# A nanobody interface with an RNase A-like domain

The target is an RNase A-like domain-containing protein from Enterobacterales: MGQLKLLEHESIAGAKGGGHTIAKHVAKSSEELLERLARSPGLQSASTFTDLRTAEYAISRALRVNHSLIKHWAQQPASANVLELTYQAGKAVGFGYRQGGAIQLTSNSVRVVLLKKIYNGKPYYILTAYPIIR

The starting binder is a nanobody of 118 residues: QVQLVETGGGLVQPGGSLKLSCAASGSIFELSIMGWYRQAPGKQRELVATMGPTGFTDSEDSVKGRFTISRDNAKNTVYLQMNSLKPEDTAVYYCNAYVYSTDDDEYWGQGTQVTVSS

Backbone model:
């Protein structure tokens, strides 16, 4: 099985579409996360995967365990364009902060958000993914 | 232009109920985490409840069991059912849309006053 390459899903200069997982949720510092929360009062949490390798592994697992759901969703013309997936990794994948909080919280779970739109030859792409902070 | 329009606020006795509504633009609603926030006089705005596009929810502990968020994607509308209202629930309630987007696009409604008489 080939490894997930998040860069293939990521928005790039001049592209129509693509996600922002790497830009917002990979290897971010505590300062970057807290600044993001400060400028976006409606954002409930800000989190980051520890690094790109961790992100690609965790997201790949989330996609694998949800493979049948994703395949069905992508093949249905009438299905909603957004699919949100949750995956419990069983170990730390990253960390983050709640809005208004200063305590760093470790996360063992992942949300992956898919958008049904052709990008880089695929019928959907990863719009965003992040460690879930409760 | 994105607009969030709140309705349903008003004056109610302690123990009473209200249902708030917020209608939003269709193109941003599908990609949005919708939320209700409130701000009482002299206090900071605080989360009440949120709901993601496919139904994941979060809510403040003080309203769990009393307030229920729901959304109707066909009508591009989010609701807040408020039961067992208390004087401390008195606040301006704001609808918020946080869009899954590169720019962290965020939109706020004008607010609707909820007053629970003491």
């Amino acid at each position: 099985m080939g490894q997930l390459k998040l860069l293939e899903h990521e928005s790039i200069a001049g592209a129509k579409g693509g996600g922002h997982t790497i830009a917002k949720h990979v290897a971010k510092s505590s300062e970057e996360l807290l600044e993001r929360l400060a400028r976006s009062p409606g954002l409930q949490s800000a989190s980051t995967f520890t690094d790109l390798r961790t992100a690609e592994y965790a997201i790949s697992r989330a996609l694998r365990v949800n493979h049948s759901l994703i395949k069905h969703w992508a093949q249905q013309p009438a299905s909603a364009n957004v699919l949100e997936l949750t995956y419990q990794a069983g170990k730390a994948v990253g960390f983050g902060y709640r809005q208004g909080g200063a305590i760093q919280l470790t996360s063992n779970s992942v949300r992956v958000v898919l958008l049904k739109k052709i990008y880089n030859g695929k019928p959907y792409y990863i719009l965003t993914a992040y460690p879930i902070i409760r | 232009q994105v607009q969030l329009v709140e309705t349903g606020g008003g004056l109610v006795q302690p123990g009473g109920s209200l249902k708030l509504s917020c209608a939003a633009s269709g193109s941003i609603f599908e990609l949005s985490i919708m939320g209700w926030y409130r701000q009482a006089p002299g206090k900071q705005r605080e989360l009440v409840a949120t709901m993601g596009p496919t139904g994941f929810t979060d809510s403040e502990d003080s309203v769990k069991g009393r307030f229920t968020i729901s959304r109707d994607n066909a009508k591009n509308t989010v609701y807040l059912q408020m039961n067992s209202l208390k004087p401390e629930d008195t606040a301006v309630y704001y609808c918020n849309a946080y869009v899954y987007s590169t720019d962290d696009d965020e939109y706020w409604g004008q607010g609707t006053q909820v007053t629970v008489s003491s």

The site spans a strand surface around the target's E84, V113 and T128, a loop from S40 to Q44, and the basic side chains K24 and R36. The binder's CDR1 lies by target N81, CDR2 covers E84, and the framework meets the loop. CDR3 reaches the strands, the loop and the basic pair. Numbering is sequential along each chain and follows no antibody scheme.

All structures and outcomes here are inferred from computed predictions, and none is measured.

## The strand surface around E84

Basically, T54S pushes predicted binding upward. This CDR2 residue rests against target E84 and hydrogen-bonds to it through the binder's backbone. Serine preserves that arrangement, while its hydroxyl bonds to the E84 backbone where threonine's met the side chain. Shedding the methyl group may allow an easier fit. T54S is carried forward.

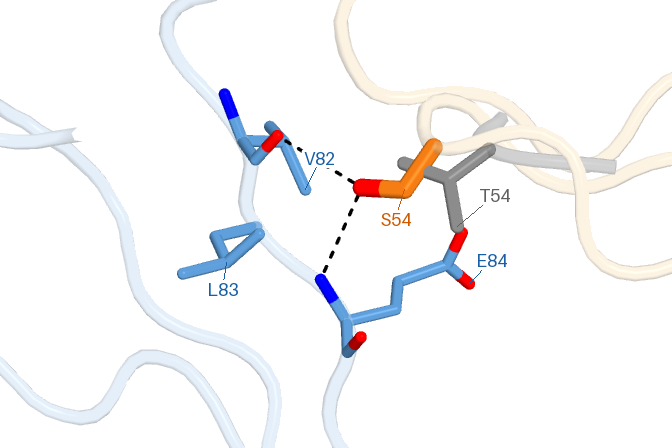
T54S beside target V82, L83 and E84, with the old side chain in gray, the new one in orange and target residues in blue. Throughout, dashed lines are the polar contacts of just the one model drawn; the text follows the consensus of the predictions, so the two can differ.

Once Y100F is introduced, the binder is predicted to hold the target far more loosely. The CDR3 ring still lies on target V113, L127 and T128, but without its hydroxyl it cannot hydrogen-bond to E84. Binder S101 also loses its backbone bond to target K24. Ring packing alone seems insufficient, and tyrosine stays.

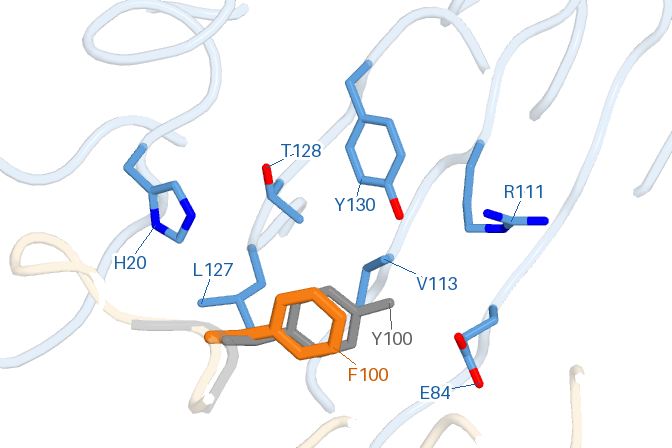
Y100F among target E84, V113, L127, T128 and Y130.

What S54N produces is much weaker predicted binding. The model cannot place this binder reliably, so there are no new contacts to compare with serine's close fit against target E84. The larger amide may crowd the strand, though that is conjecture. Serine stays.

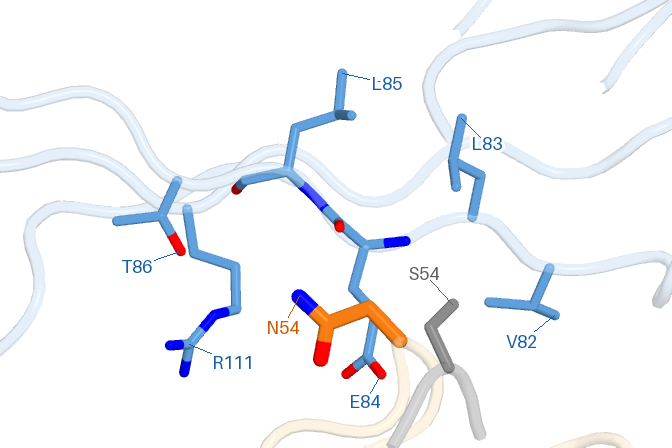
S54N laid onto the earlier design's pose, near target V82, E84, T86 and R111.

## CDR3 between the strands and the basic pair

Where Y98D is made, the binder's predicted affinity slips. Tyrosine lies against target L43 and hydrogen-bonds to R36, whereas the short aspartate only grazes L43. It forms no salt bridge with R36, so its charge apparently does not repay the loss of the ring. Y98 is retained.

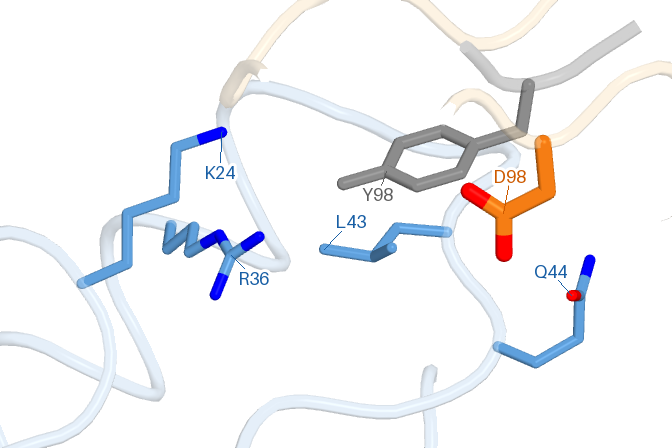
Y98D near target K24, R36, L43 and Q44.

The T102I variant is predicted to bind more avidly than the best design so far. Threonine meets target K24 through a backbone hydrogen bond, while isoleucine settles against H20 and K24. A histidine ring and a lysine's methylene chain both offer surface for nonpolar packing, which may explain the gain. Binder Y98 loses its bond to target R36, yet the design improves, and T102I joins T54S.

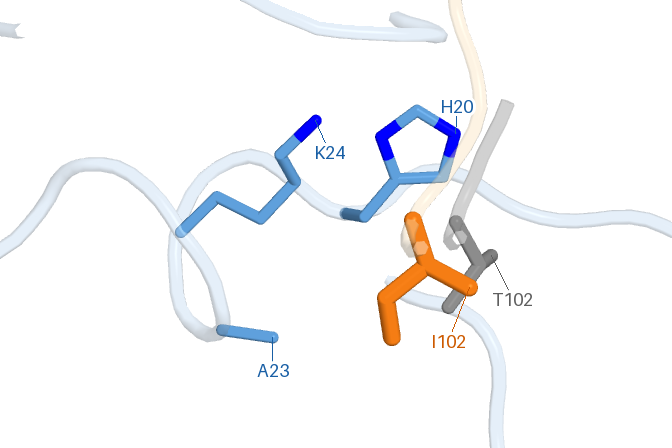
T102I beside target H20, A23 and K24.

With Y100W, the modelled binder appears to bind less tightly. The indole covers target E84, V113, L127 and T128 but does not reproduce tyrosine's hydrogen bond to E84, and binder P53 loses its packing against that glutamate. As with phenylalanine, aromatic surface seems a poor substitute for the polar link. The change is dropped.

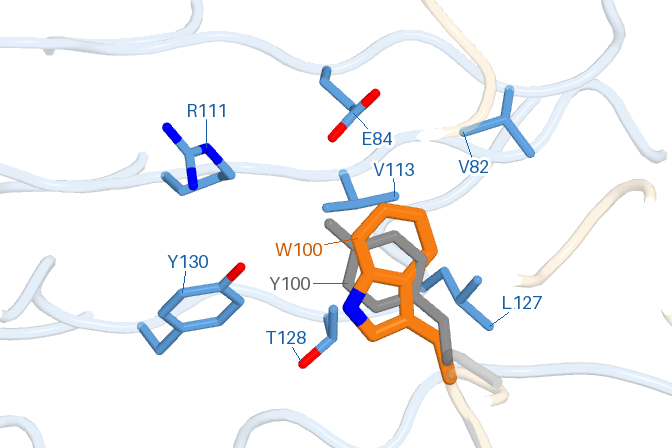
Y100W among target E84, V113, L127 and T128.

D104L pushes computed binding sharply downward. The CDR3 aspartate forms salt bridges with target K24 and R36, while the similarly branched but uncharged leucine finds no lasting contact. Binder S101 and I102 also let go of K24, and binder E106 leaves target P41, suggesting that the aspartate steadies the surrounding loop. D104 stays.

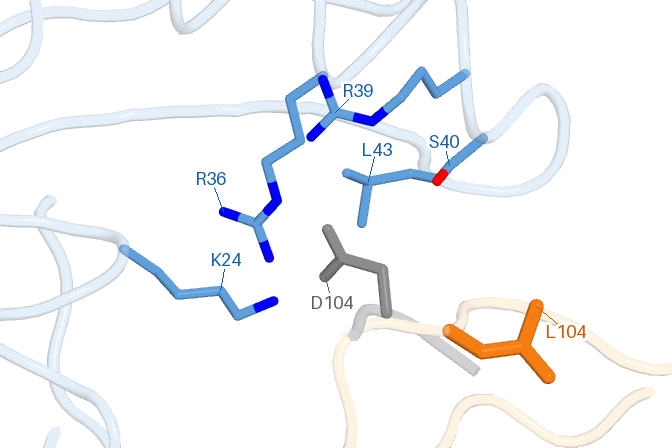
D104L near target K24, R36, R39 and L43.

Once D104S is in place, predicted binding is again far looser. Serine is small and polar, but it too makes no persistent contact. Binder Y98 regains its bond to target R36 and binder W108 meets target G42, without rescuing the design. The basic pair seems to need a countercharge, and aspartate is kept.

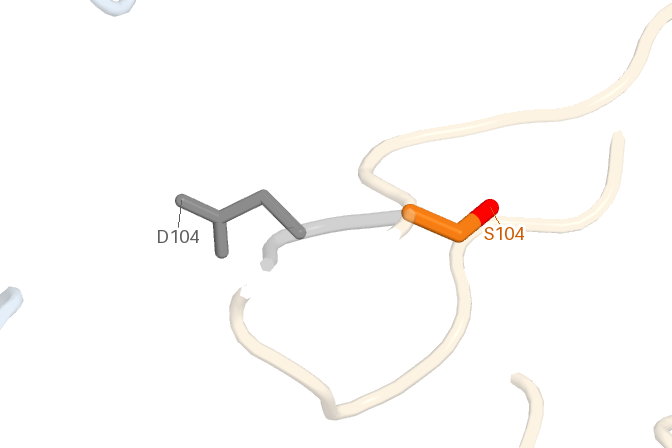
D104S with the old binder laid onto the new pose and no target residue close enough to draw.

## CDR1 and CDR2 along N81 to E84

What E30D produces is essentially unaltered predicted binding. The CDR1 glutamate lies against target N81 and hydrogen-bonds to it, while the shorter aspartate merely brushes N81 and V82. That contact therefore seems to contribute little. The best design so far keeps E30.

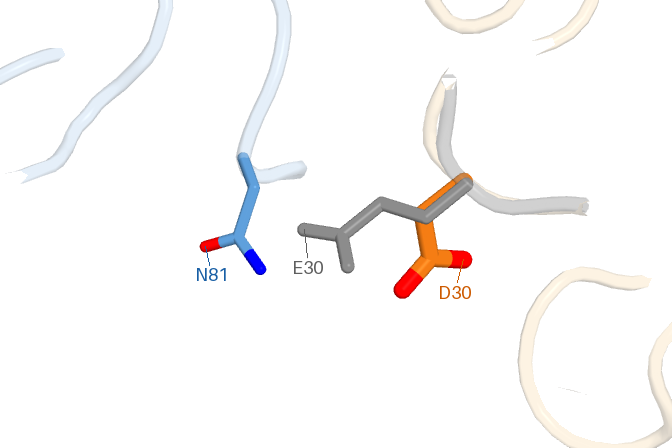
E30D beside target N81.

Where G52S is made, modelled affinity climbs. Glycine at this CDR2 position scarcely reaches target E84, but serine supplies a hydroxyl that hydrogen-bonds to it. A carboxylate can accept several donors, so the added bond plausibly accounts for the gain, even though binder I102 loses its packing against target K24. G52S is carried forward with T54S + T102I.

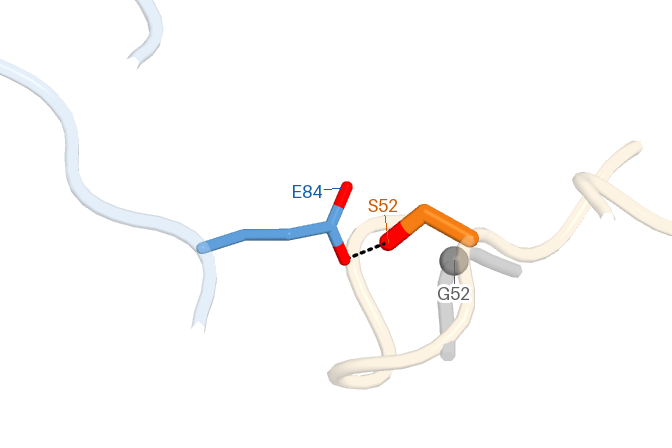
G52S beside target E84.

The S54G variant is expected to bind about as well as the best design so far. Glycine gives up serine's side-chain bonds and packing at target E84 but keeps the bond made by its own backbone. Taken with threonine and asparagine, this suggests that small size matters more than the hydroxyl, at least with binder S52 present. S54 remains.

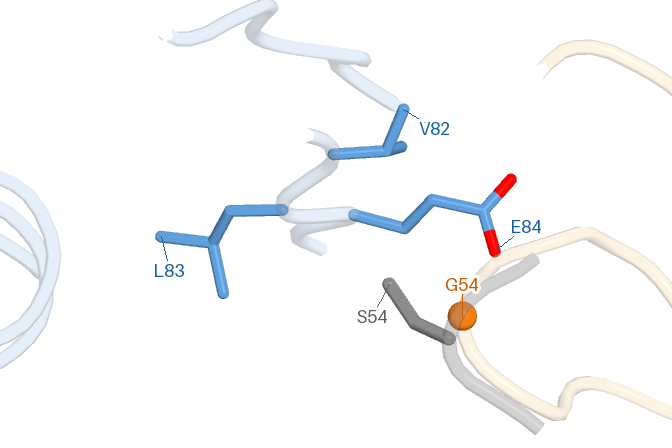
S54G beside target V82, L83 and E84.

## Charge and packing along CDR3

With D104Y, the binder appears in the model to bind far less tightly. Tyrosine does find partners, lying against target H20 and R36 and hydrogen-bonding to H25 and T128. However, the salt bridges to K24 and R36 vanish, as does the bond from binder S101 to K24. Lost charge is the likely common cause for leucine, serine and tyrosine, and D104 is retained.

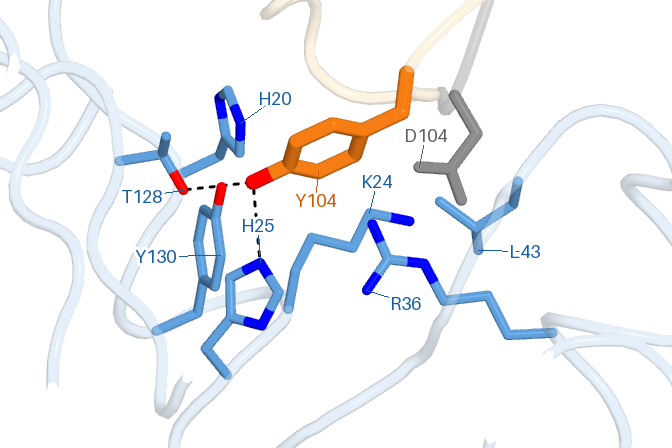
D104Y among target H20, K24, H25, R36 and T128.

Y100R drives predicted binding steeply downward. In the best design so far, tyrosine hydrogen-bonds to target E84 and Y130 while resting on V113 and T128. Arginine could in principle pair with E84, but no dependable bound arrangement emerges, so contacts cannot explain the result. A flexible cation may simply suit this partly nonpolar surface poorly. Tyrosine stays.

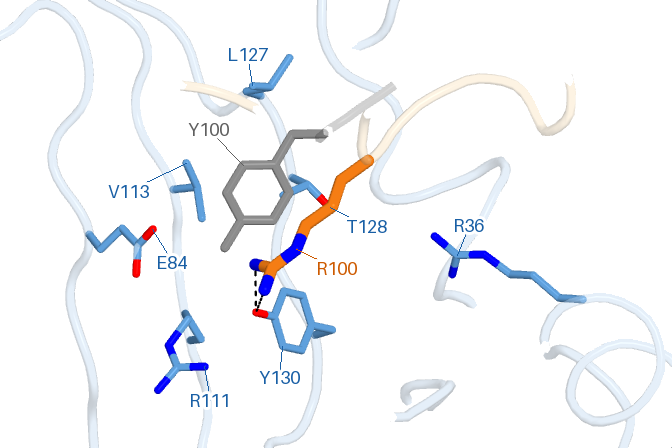
Y100R with target R36, E84, R111, V113 and Y130.

Once E106D is introduced, the binder is predicted to bind much as before. The shorter acid keeps the hydrogen bond to the backbone of target G42 and shifts its packing from P41 to S40. Binder D104 also gains a backbone bond to S40. Either carboxylate apparently suits this target loop, and E106 is left in place.

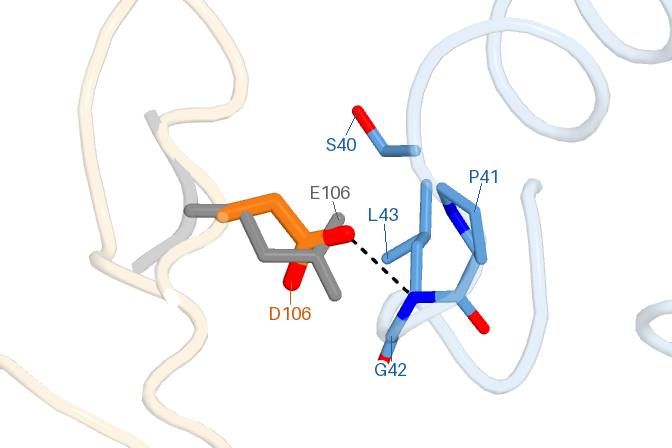
E106D along target S40, P41, G42 and L43.

Where Y98D is made again, now on G52S + T54S + T102I, predicted affinity falls sharply. Here tyrosine rests on target L43 without bonding to R36, and aspartate only skims G42 and L43. Lost packing, perhaps with a cost for placing charge beside leucine, would fit both Y98D designs. The contacts do not show why the penalty is larger here. Y98 is kept.

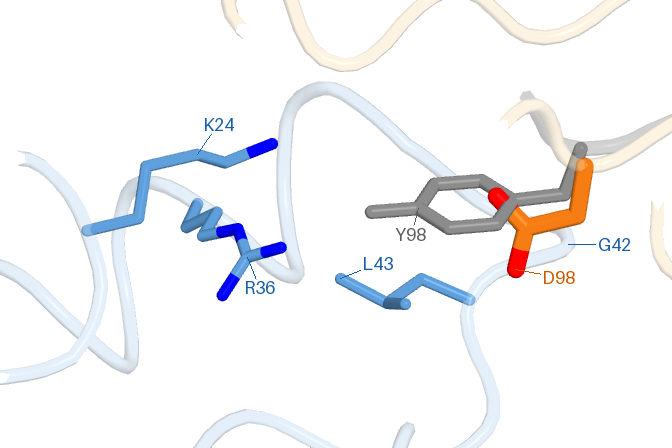
Y98D near target K24, R36, G42 and L43.

## The CDR2 rings and the loop at G42

The P53Y variant is expected to bind less avidly than the best design so far. Proline fits against target V82 and E84, whereas tyrosine lies on A80. Binder E30 rearranges its contacts, binder S54 loses its bond to the E84 backbone, and binder Y100 loses its bond to target Y130. The compact, rigid proline may help keep its neighbours aligned, and it stays.

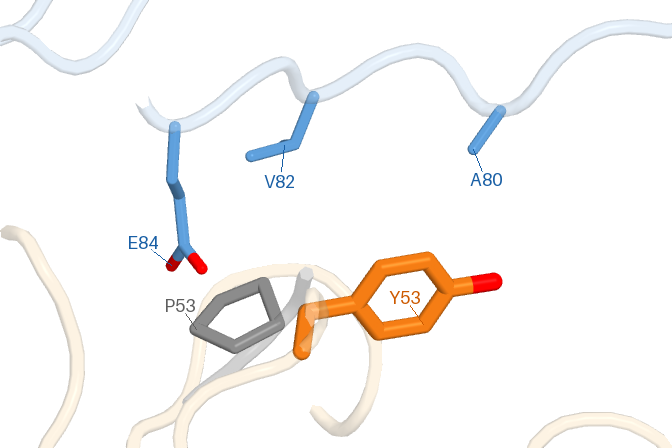
P53Y beside target A80, V82 and E84.

With F56D, computed binding appears far weaker. Phenylalanine lies across target E84 and R111. Aspartate removes that cover and brings a negative charge close to E84, while binder P53 and S54 each lose contact they had made there. Repulsion and lost packing probably both contribute, and the change is dropped.

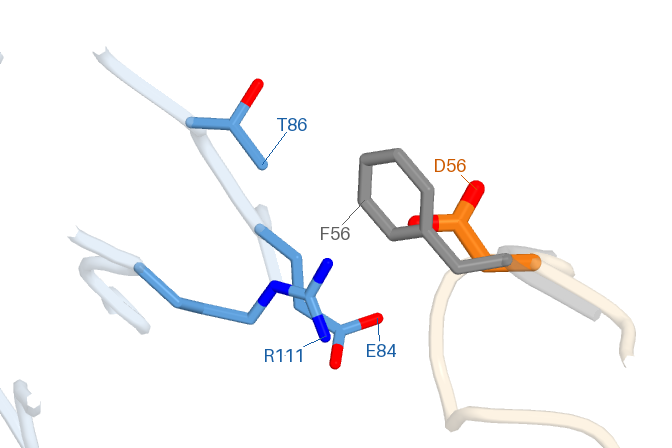
F56D near target E84, T86 and R111.

Basically, E106A pushes predicted binding far downward. Alanine still touches target G42 but cannot hydrogen-bond to its backbone, and the packing against P41 disappears. Binder S54, Y100 and S101 also lose hydrogen bonds, despite some new packing elsewhere. Since aspartate is tolerated without P41, the bond to G42 looks like the important feature. E106 stays.

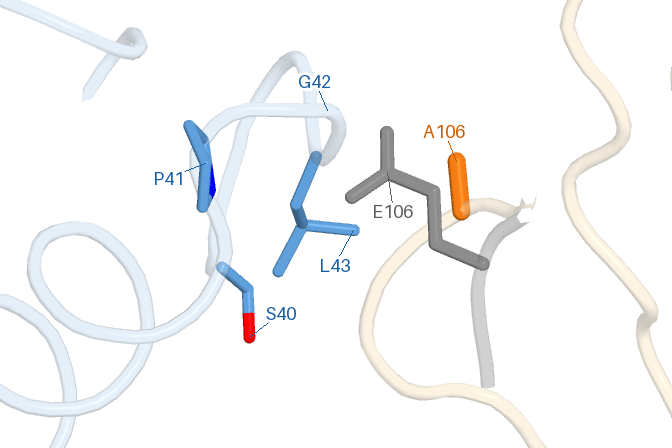
E106A along target S40, P41, G42 and L43.

## The whole interface

The best design overall is G52S + T54S + T102I. It has a confidently modelled interface and is predicted to bind far better than the starting nanobody.

Its sequence is: QVQLVETGGGLVQPGGSLKLSCAASGSIFELSIMGWYRQAPGKQRELVATMSPSGFTDSEDSVKGRFTISRDNAKNTVYLQMNSLKPEDTAVYYCNAYVYSIDDDEYWGQGTQVTVSS

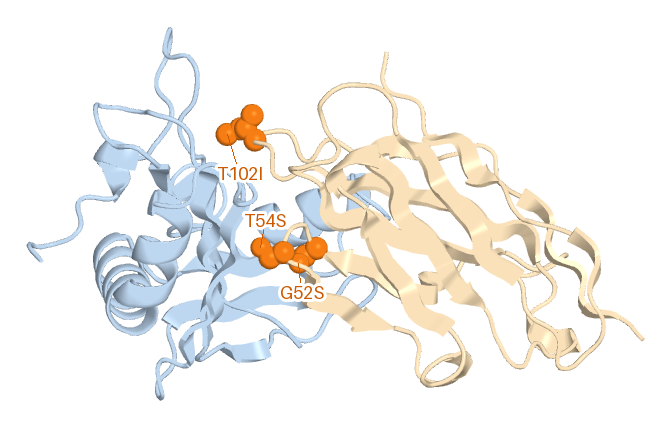
The final complex, with the target in pale blue, the binder in pale orange and the side chains of G52S + T54S + T102I as orange spheres.

The predictions favor a binder that surrounds target E84 with neutral hydrogen-bond donors and close packing. In CDR2 this means serine at 52, proline at 53, a small residue such as serine or glycine at 54, and phenylalanine at 56. From CDR3, tyrosine at 100 supplies both a ring for the strand surface and a hydroxyl for E84.

Elsewhere in CDR3, they favor aspartate at 104 for target K24 and R36, either acid at 106 for the G42 backbone, tyrosine at 98 against L43, and isoleucine at 102 against H20. Binder position 30 accepts either acid. They count against larger side chains at binder positions 53 and 54, aspartate in place of the rings at 56 and 98, replacement of the tyrosine at 100, and removal of the carboxylate at 104 or 106.